# Designing a minibinder against a RelE/ParE family toxin

The target is a type II toxin-antitoxin system RelE/ParE family toxin from Flavobacteriales.

Target sequence: MDEVKIIWTNIAIAQRNKVFDYWNDRNKSTTYSKKINIAIYEKIDILKTNPLAGNCGDLKPFRILYLGNFSLVYRYSESVIYIIAFWDNRQNPSKLKKTLGL

Starting binder: SEKEEAIERLKKENAKKADEFYDKFIEKYGDKIKDEKLKKEVKDRIKKFFAGTVDLIADTYDDPEEIEKALKDSKGNIEMIEAILKDLYVDQ

Structure prediction before any mutation:
């Protein structure tokens, strides 16, 4: 019924842009970053119809939706999905938890 | 280093923004927060969030100009932390 709004934090934007810049420069092509971006939109579309699809784990109140080597860390509240991080799954997860106060 | 000096400056600037956000949040919702202990928790969470944002962006970029540019785009962060604090401390 009501549209679900998507809001990206500057943390998530920075992380996504860094990944795109890295692969664009390394490959001298935008092909891979475009594939990543398509996958991001596909996951966001899932969240718009099923905002609780992501796993909670020990990141409460945040949820994770997996996307290959990356994750979208988000929170759903009052018909808004906040994309908090675009996370490289090889990074130490305790770093994100400590910074977010978890 | 130049990056470390920029992080120190940006953390001081973001700490001021955290104080301003806290004042506005309490002005808007403070009468719905039961006691001063909970208000202190709200303040501590806001401080951690604003400082941690600097740390996470600095972990992403090496260039101080890119760090500062990313920090200026803070609207989504502000909306998110307000929503979280409302859920935890205001809307029971």
């Amino acid at each position: 019924m009501d549209e679900v709004k998507i809001i990206w934090t500057n943390i998530a934007i920075a992380q996504r842009n860094k990944v795109f810049d890295y692969w664009n420069d390394r490959n001298k092509s935008t092909t891979y970053s475009k594939k990543i971006n398509i996958a991001i939109y596909e996951k966001i579309d899932i969240l718009k119809t099923n905002p609780l699809a992501g796993n909670c784990g020990d990141l409460k109140p945040f949820r994770i939706l997996y996307l290959g080597n990356f994750s979208l860390v988000y929170r759903y509240s009052e018909s808004v999905i906040y994309i908090i991080a675009f996370w490289d799954n090889r990074q130490n997860p305790s770093k994100l938890k400590k910074t977010l106060g978890l | 280093s130049e990056k470390e000096e920029a992080i120190e400056r940006l953390k001081k600037e973001n700490a001021k923004k955290a104080d301003e956000f806290y004042d506005k949040f309490i002005e808007k919702y403070g009468d719905k927060i039961k006691d001063e202990k909970l208000k202190k928790e709200v303040k501590d969470r806001i401080k951690k969030f604003f400082a941690g944002t600097v740390d996470l962006i600095a972990d992403t970029y090496d260039d101080p100009e890119e760090i500062e540019k990313a920090l200026k785009d803070s609207k989504g962060n502000i909306e998110m932390i307000e929503a979280i604090l409302k859920d935890l401390y205001v809307d029971q």

All structures and binding outcomes here are computed; none is measured.

## 1. Ile57→Lys

Problem: Following Ile57→Lys, how does binding compare with the starting baseline?

Solution: It is predicted to be worse. Ile57, in binder helix 2, rests against target Asn10 and Ile11, while the lysine candidate cannot be placed reliably. A charge probably suits this partly nonpolar patch poorly.

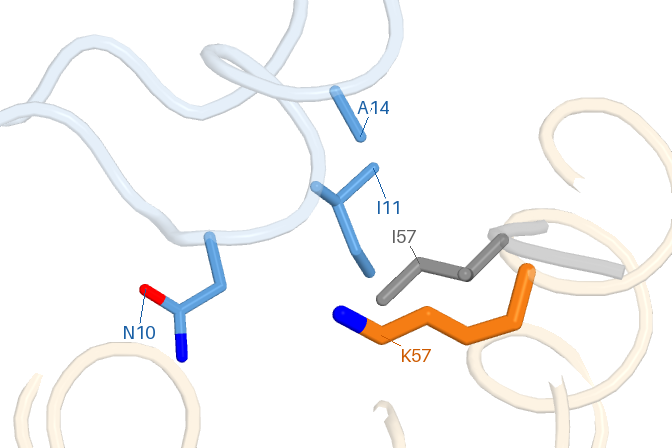
Ile57→Lys, with the old side chain gray, the new one orange, and target Asn10, Ile11 and Ala14 blue. In every panel, a dashed line is a polar contact in that particular model; the discussion ignores those that don't recur across predictions.

## 2. Asp73→Met

Problem: Can I order Asp73→Met without worrying about losing binding?

Solution: No, predicted binding drops. The backbone of binder loop residue Asp73 hydrogen-bonds to target Asn10. Methionine leaves the docking uncertain; perhaps the loop needs a small polar residue.

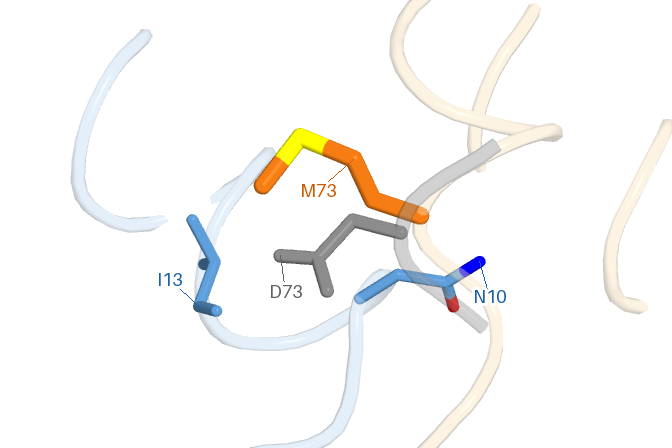
Asp73→Met beside target Asn10 and Ile13.

## 3. Lys48→Arg

Problem: Does Lys48→Arg favour or disfavour binding?

Solution: It disfavours predicted binding. Lys48, in binder helix 2, only grazes target Thr99 and Gly101. Arginine keeps the charge yet gives no dependable complex, which these faint contacts do not explain.

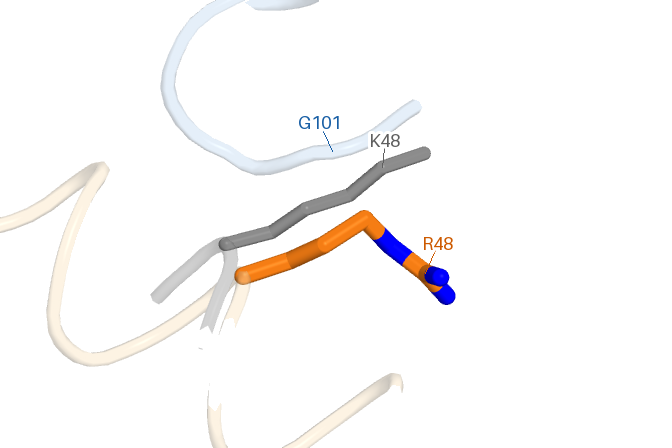
Lys48→Arg near target Gly101.

## 4. Asp87→Glu

Problem: Would Asp87→Glu hurt the binder's grip?

Solution: No, it is predicted to improve it, and this candidate becomes the baseline. In binder helix 4, either residue forms a salt bridge with target Arg75 and a hydrogen bond to Ser77. The longer glutamate no longer sits close to target Glu78, plausibly easing repulsion.

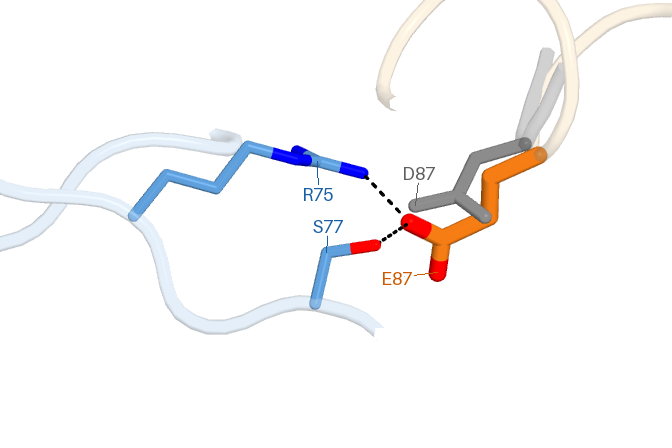
Asp87→Glu with target Arg75 and Ser77.

## 5. Asp59→Ser

Problem: Is it true, as my colleague thinks, that Asp59→Ser binds more poorly than the baseline?

Solution: Yes, predicted binding is far weaker. Asp59, in binder helix 2, lies against target Lys95 in a salt bridge. Neutral serine cannot pair charges, which may be why no convincing complex emerges.

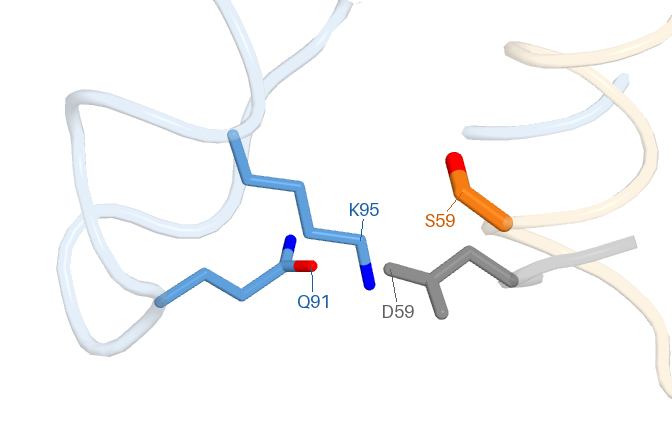
Asp59→Ser with target Gln91 and Lys95.

## 6. Ile81→Val

Problem: Ile81→Val: good idea or bad idea for binding?

Solution: Bad idea; computed binding drops sharply. Ile81, in binder helix 4, has no consistent target contact, yet valine leaves the placement uncertain. The contacts offer no explanation.

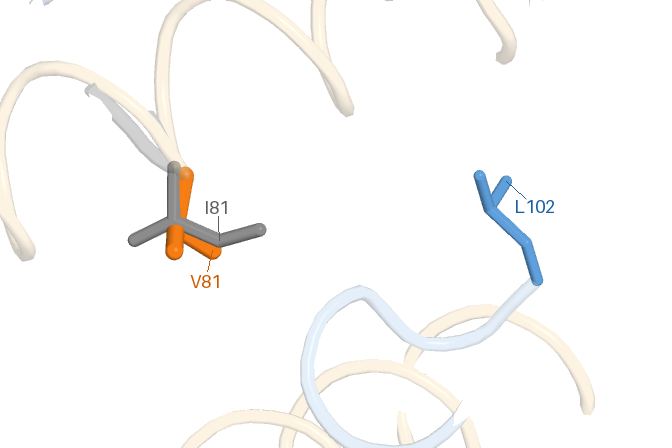
Ile81→Val near target Leu102.

## 7. Met80→Lys

Problem: After Met80→Lys, how does the candidate compare with the baseline?

Solution: It is predicted to bind far worse. Met80, in binder helix 4, nestles against target Thr9, Tyr82 and Ile84. Lysine yields no reliable arrangement, probably because burying its charge on this largely hydrophobic surface is costly.

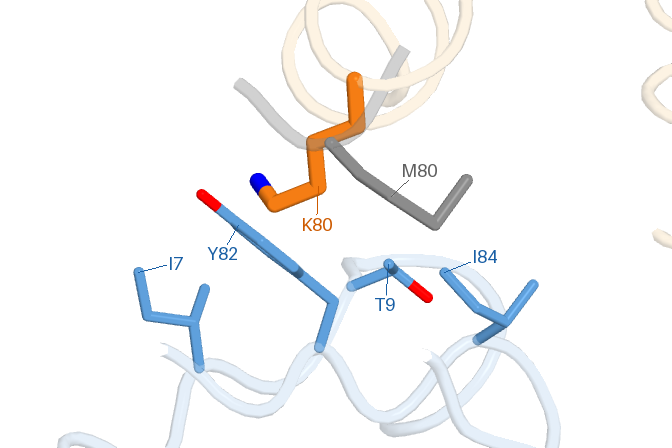
Met80→Lys among target Ile7, Thr9, Tyr82 and Ile84.

## 8. Phe49→Asn

Problem: Can I order Phe49→Asn without risking binding?

Solution: No, binding is expected to fall. Phe49, in binder helix 2, brushes target Thr99, whereas asparagine makes no lasting contact. Binder Asn77 also loses its hydrogen bonds to target Asn10, and binder Glu79 leaves target Ile7, suggesting that the ring helps position helix 4.

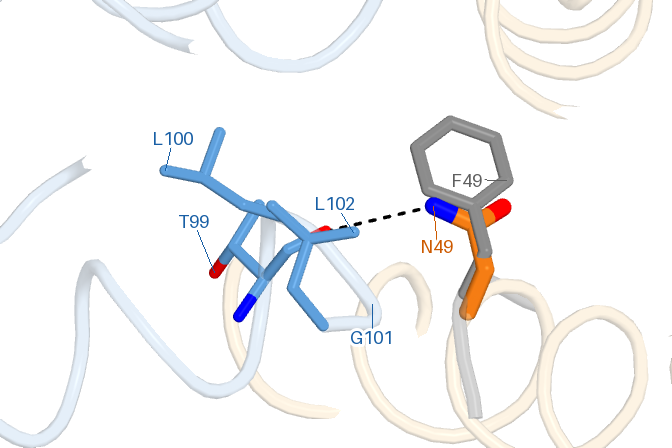
Phe49→Asn beside target Thr99 through Leu102.

## 9. Asp73→Tyr

Problem: Is Asp73→Tyr favourable or unfavourable for binding?

Solution: It is predicted to be strongly unfavourable. As with methionine, the docking becomes uncertain. A bulky ring may distort the binder loop whose backbone bonds to target Asn10.

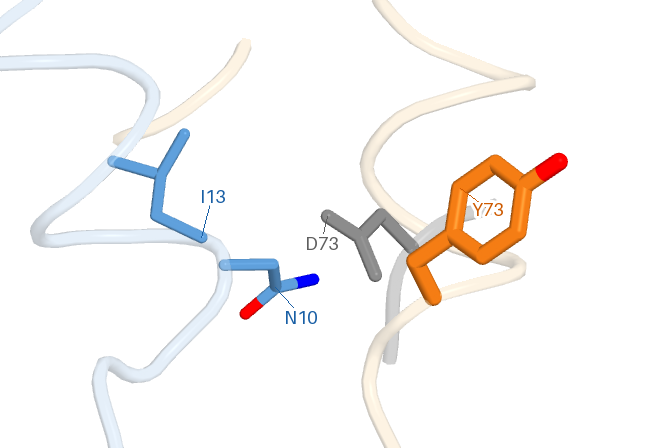
Asp73→Tyr beside target Asn10 and Ile13.

## 10. Leu56→Phe

Problem: Would Leu56→Phe loosen the binder's hold?

Solution: Yes, modelled binding weakens greatly. Leu56, in binder helix 2, fits against target Ile11, Trp87 and Thr99. Phenylalanine gives no trustworthy fit, so although hydrophobic, it is probably too large.

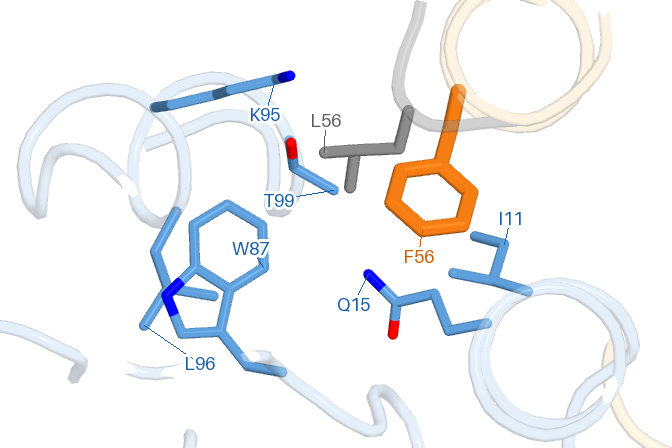
Leu56→Phe among target residues including Ile11, Trp87 and Thr99.

## 11. Ile84→Trp

Problem: My colleague thinks Ile84→Trp binds more poorly than the baseline. Do you agree?

Solution: No, it is predicted to bind far more strongly, and joins Glu87 in the baseline. Ile84, in binder helix 4, touches target Phe62 and Arg75; tryptophan keeps both and reaches Pro61. Its broad ring plausibly covers more surface, outweighing the lost contact between binder Met80 and target Thr9.

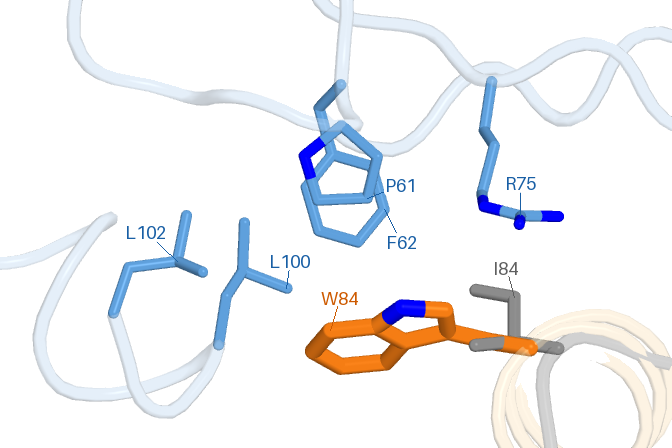
Ile84→Trp with target Pro61, Phe62, Arg75, Leu100 and Leu102.

## 12. Thr60→Val

Problem: Thr60→Val: good or bad for binding?

Solution: Bad; predicted affinity falls steeply. In binder helix 2, valine keeps threonine's contacts with target Ala14 and Lys18 and adds Gln15. Binder Glu79 and Met80 gain contacts with target Lys5 and Thr9, respectively, but binder Asp73 loses its backbone bond to target Asn10. Swapping a hydroxyl for a methyl may disturb that anchoring.

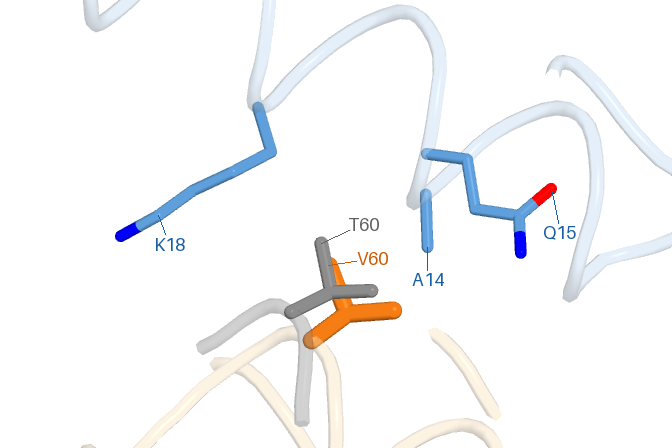
Thr60→Val with target Ala14, Gln15 and Lys18.

## 13. Tyr61→Val

Problem: Following Tyr61→Val, how does binding compare with the baseline?

Solution: It is computed to be much worse. Binder loop residue Tyr61 lies against target Ala14 and Lys18, while valine scarcely reaches Ala14. A new salt bridge from binder Glu79 to target Lys5 apparently cannot replace the ring's packing.

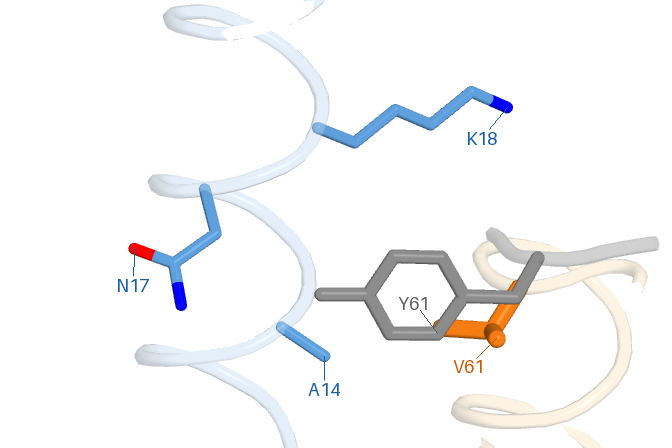
Tyr61→Val with target Ala14, Asn17 and Lys18.

## 14. Asn77→Gln

Problem: Can I order Asn77→Gln and expect to keep binding?

Solution: No, a large loss is predicted. Asn77, in binder helix 4, touches target Thr9 and hydrogen-bonds to the backbone and side chain of Asn10. Glutamine keeps only the Thr9 contact, its extra carbon probably misplacing the amide. Binder Tyr61 and Glu79 also lose packing, though binder Thr60 gains a backbone bond to target Lys18.

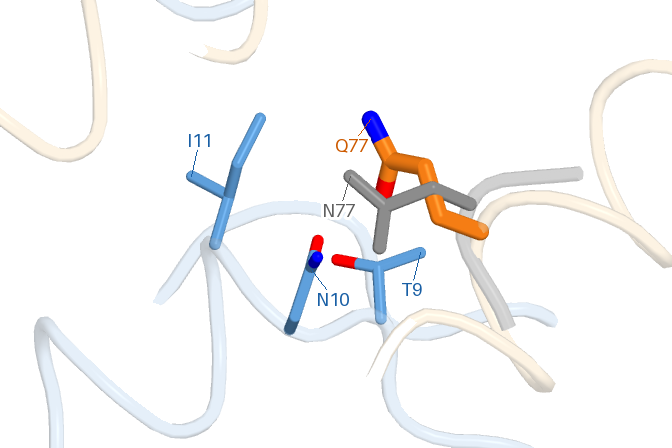
Asn77→Gln beside target Thr9, Asn10 and Ile11.

## 15. Asp73→Asn

Problem: Does Asp73→Asn favour or disfavour binding?

Solution: It strongly favours predicted binding and enters the baseline. The binder loop keeps its backbone bond to target Asn10. Elsewhere, binder Arg45 now bonds to the backbone of target Gly101, which binder Lys48 also contacts. Methionine and tyrosine remove the charge too, so the benefit may require neutrality in a small polar side chain.

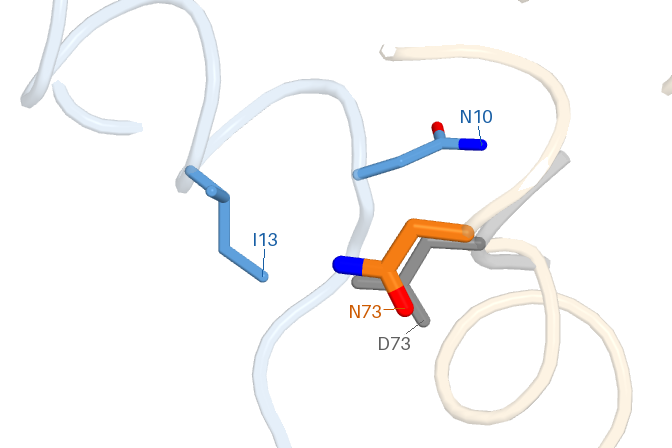
Asp73→Asn beside target Asn10 and Ile13.

## 16. Leu56→Thr

Problem: Would Leu56→Thr hurt the binder's grip?

Solution: Yes, predicted binding suffers greatly. In binder helix 2, threonine retains target Ile11 and Thr99 but loses Leu100; binder Arg45, Phe49 and Tyr61 also lose contacts. Alongside the phenylalanine result, this suggests a need for a medium-sized hydrophobic residue.

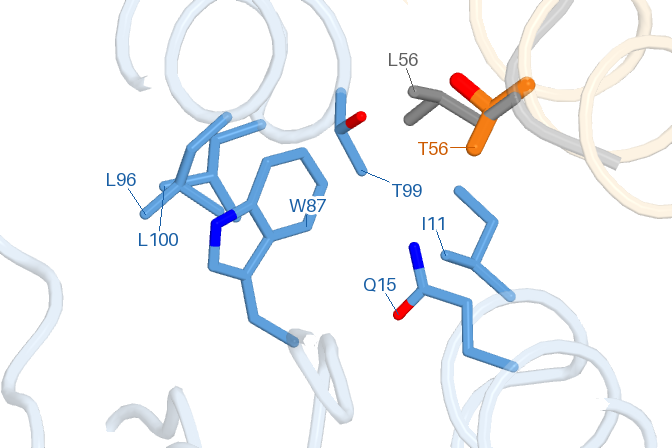
Leu56→Thr among target residues including Ile11, Thr99 and Leu100.

## 17. Lys48→Asn

Problem: Does Lys48→Asn bind more poorly than the baseline, as my colleague believes?

Solution: No, predicted binding is comparable, and the baseline keeps lysine. This binder helix 2 position trades contact with target Gly101 for a hydrogen bond to the backbone of target Lys98. Binder Arg45 and Trp84 lose contacts, Phe49 gains packing and Leu56 changes partners, so the effects seem to cancel.

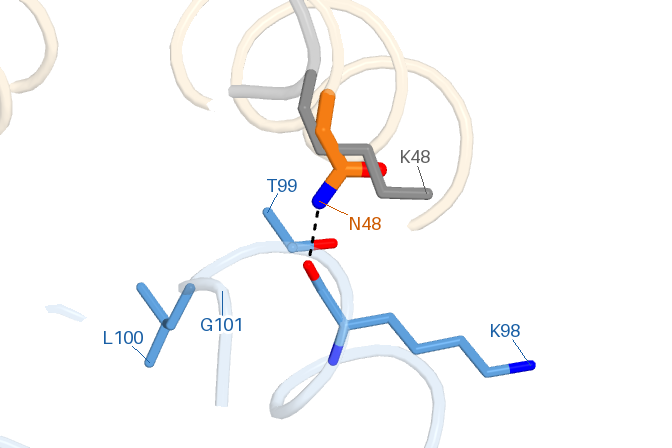
Lys48→Asn beside target Lys98 through Gly101.

## 18. Leu71→Tyr

Problem: Leu71→Tyr: good idea or bad idea?

Solution: Bad idea; modelled binding drops sharply. Leu71, in binder helix 3, skims target Asn10, while tyrosine has no steady target partner. The binder shifts, gaining contacts with target Phe62, Ile11 and Gln15 but losing others with Leu100 and Gly101. The larger ring may disturb the binder's own packing.

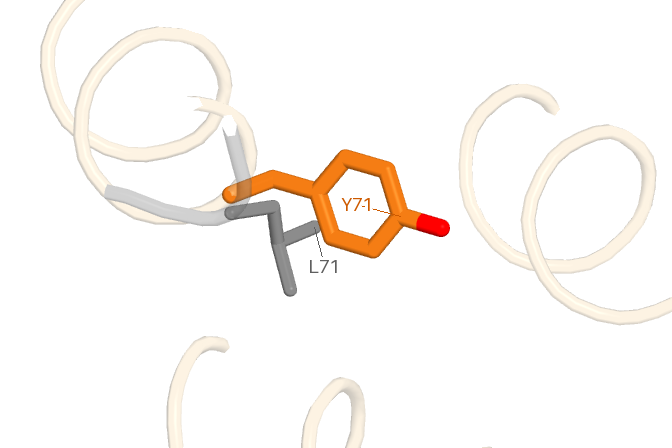
Leu71→Tyr, with the old binder laid onto the new pose.

## What this target wants

The best design carries Asp87→Glu, Ile84→Trp and Asp73→Asn. Its interface is confidently modelled, and it is predicted to bind far better than the starting binder.

Final binder: SEKEEAIERLKKENAKKADEFYDKFIEKYGDKIKDEKLKKEVKDRIKKFFAGTVDLIADTYDDPEEIEKALKNSKGNIEMIEAWLKELYVDQ

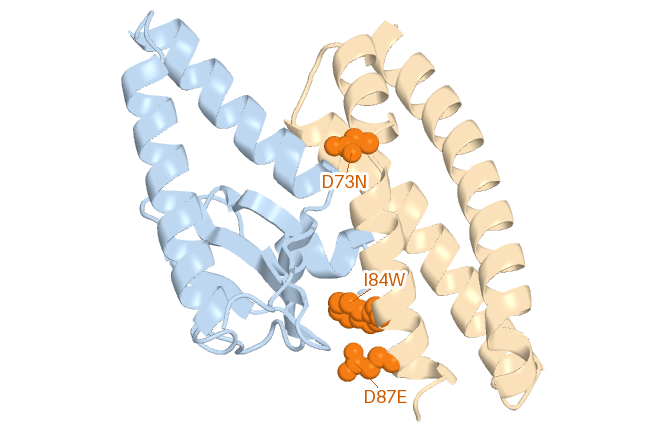
The final complex, with the target pale blue, the binder pale orange and the changed side chains as orange spheres.

Around target Asn10, the predictions favour short neutral amides: binder Asn77 for side-chain hydrogen bonds and Asn73 in the loop that bonds through its backbone. For packing, they favour binder Leu56 and Ile57 against target Ile11, Met80 against target Tyr82, and a broad Trp84 ring over target Pro61, Phe62 and Arg75. Binder Thr60 and aromatic Tyr61 suit target Ala14 and Lys18, while binder Phe49 meets the target's terminal leucines. Acidic binder Asp59 and Glu87 pair with target Lys95 and Arg75, respectively.

The predictions discourage lysine at binder positions 57 and 80, larger side chains at 73 and 77, resizing Leu56, and removing the charge at 59, the hydroxyl at 60 or the rings at 49 and 61. Position 48 tolerates asparagine but not arginine. They also favour keeping binder Leu71 and Ile81, even though these make little or no contact with the target.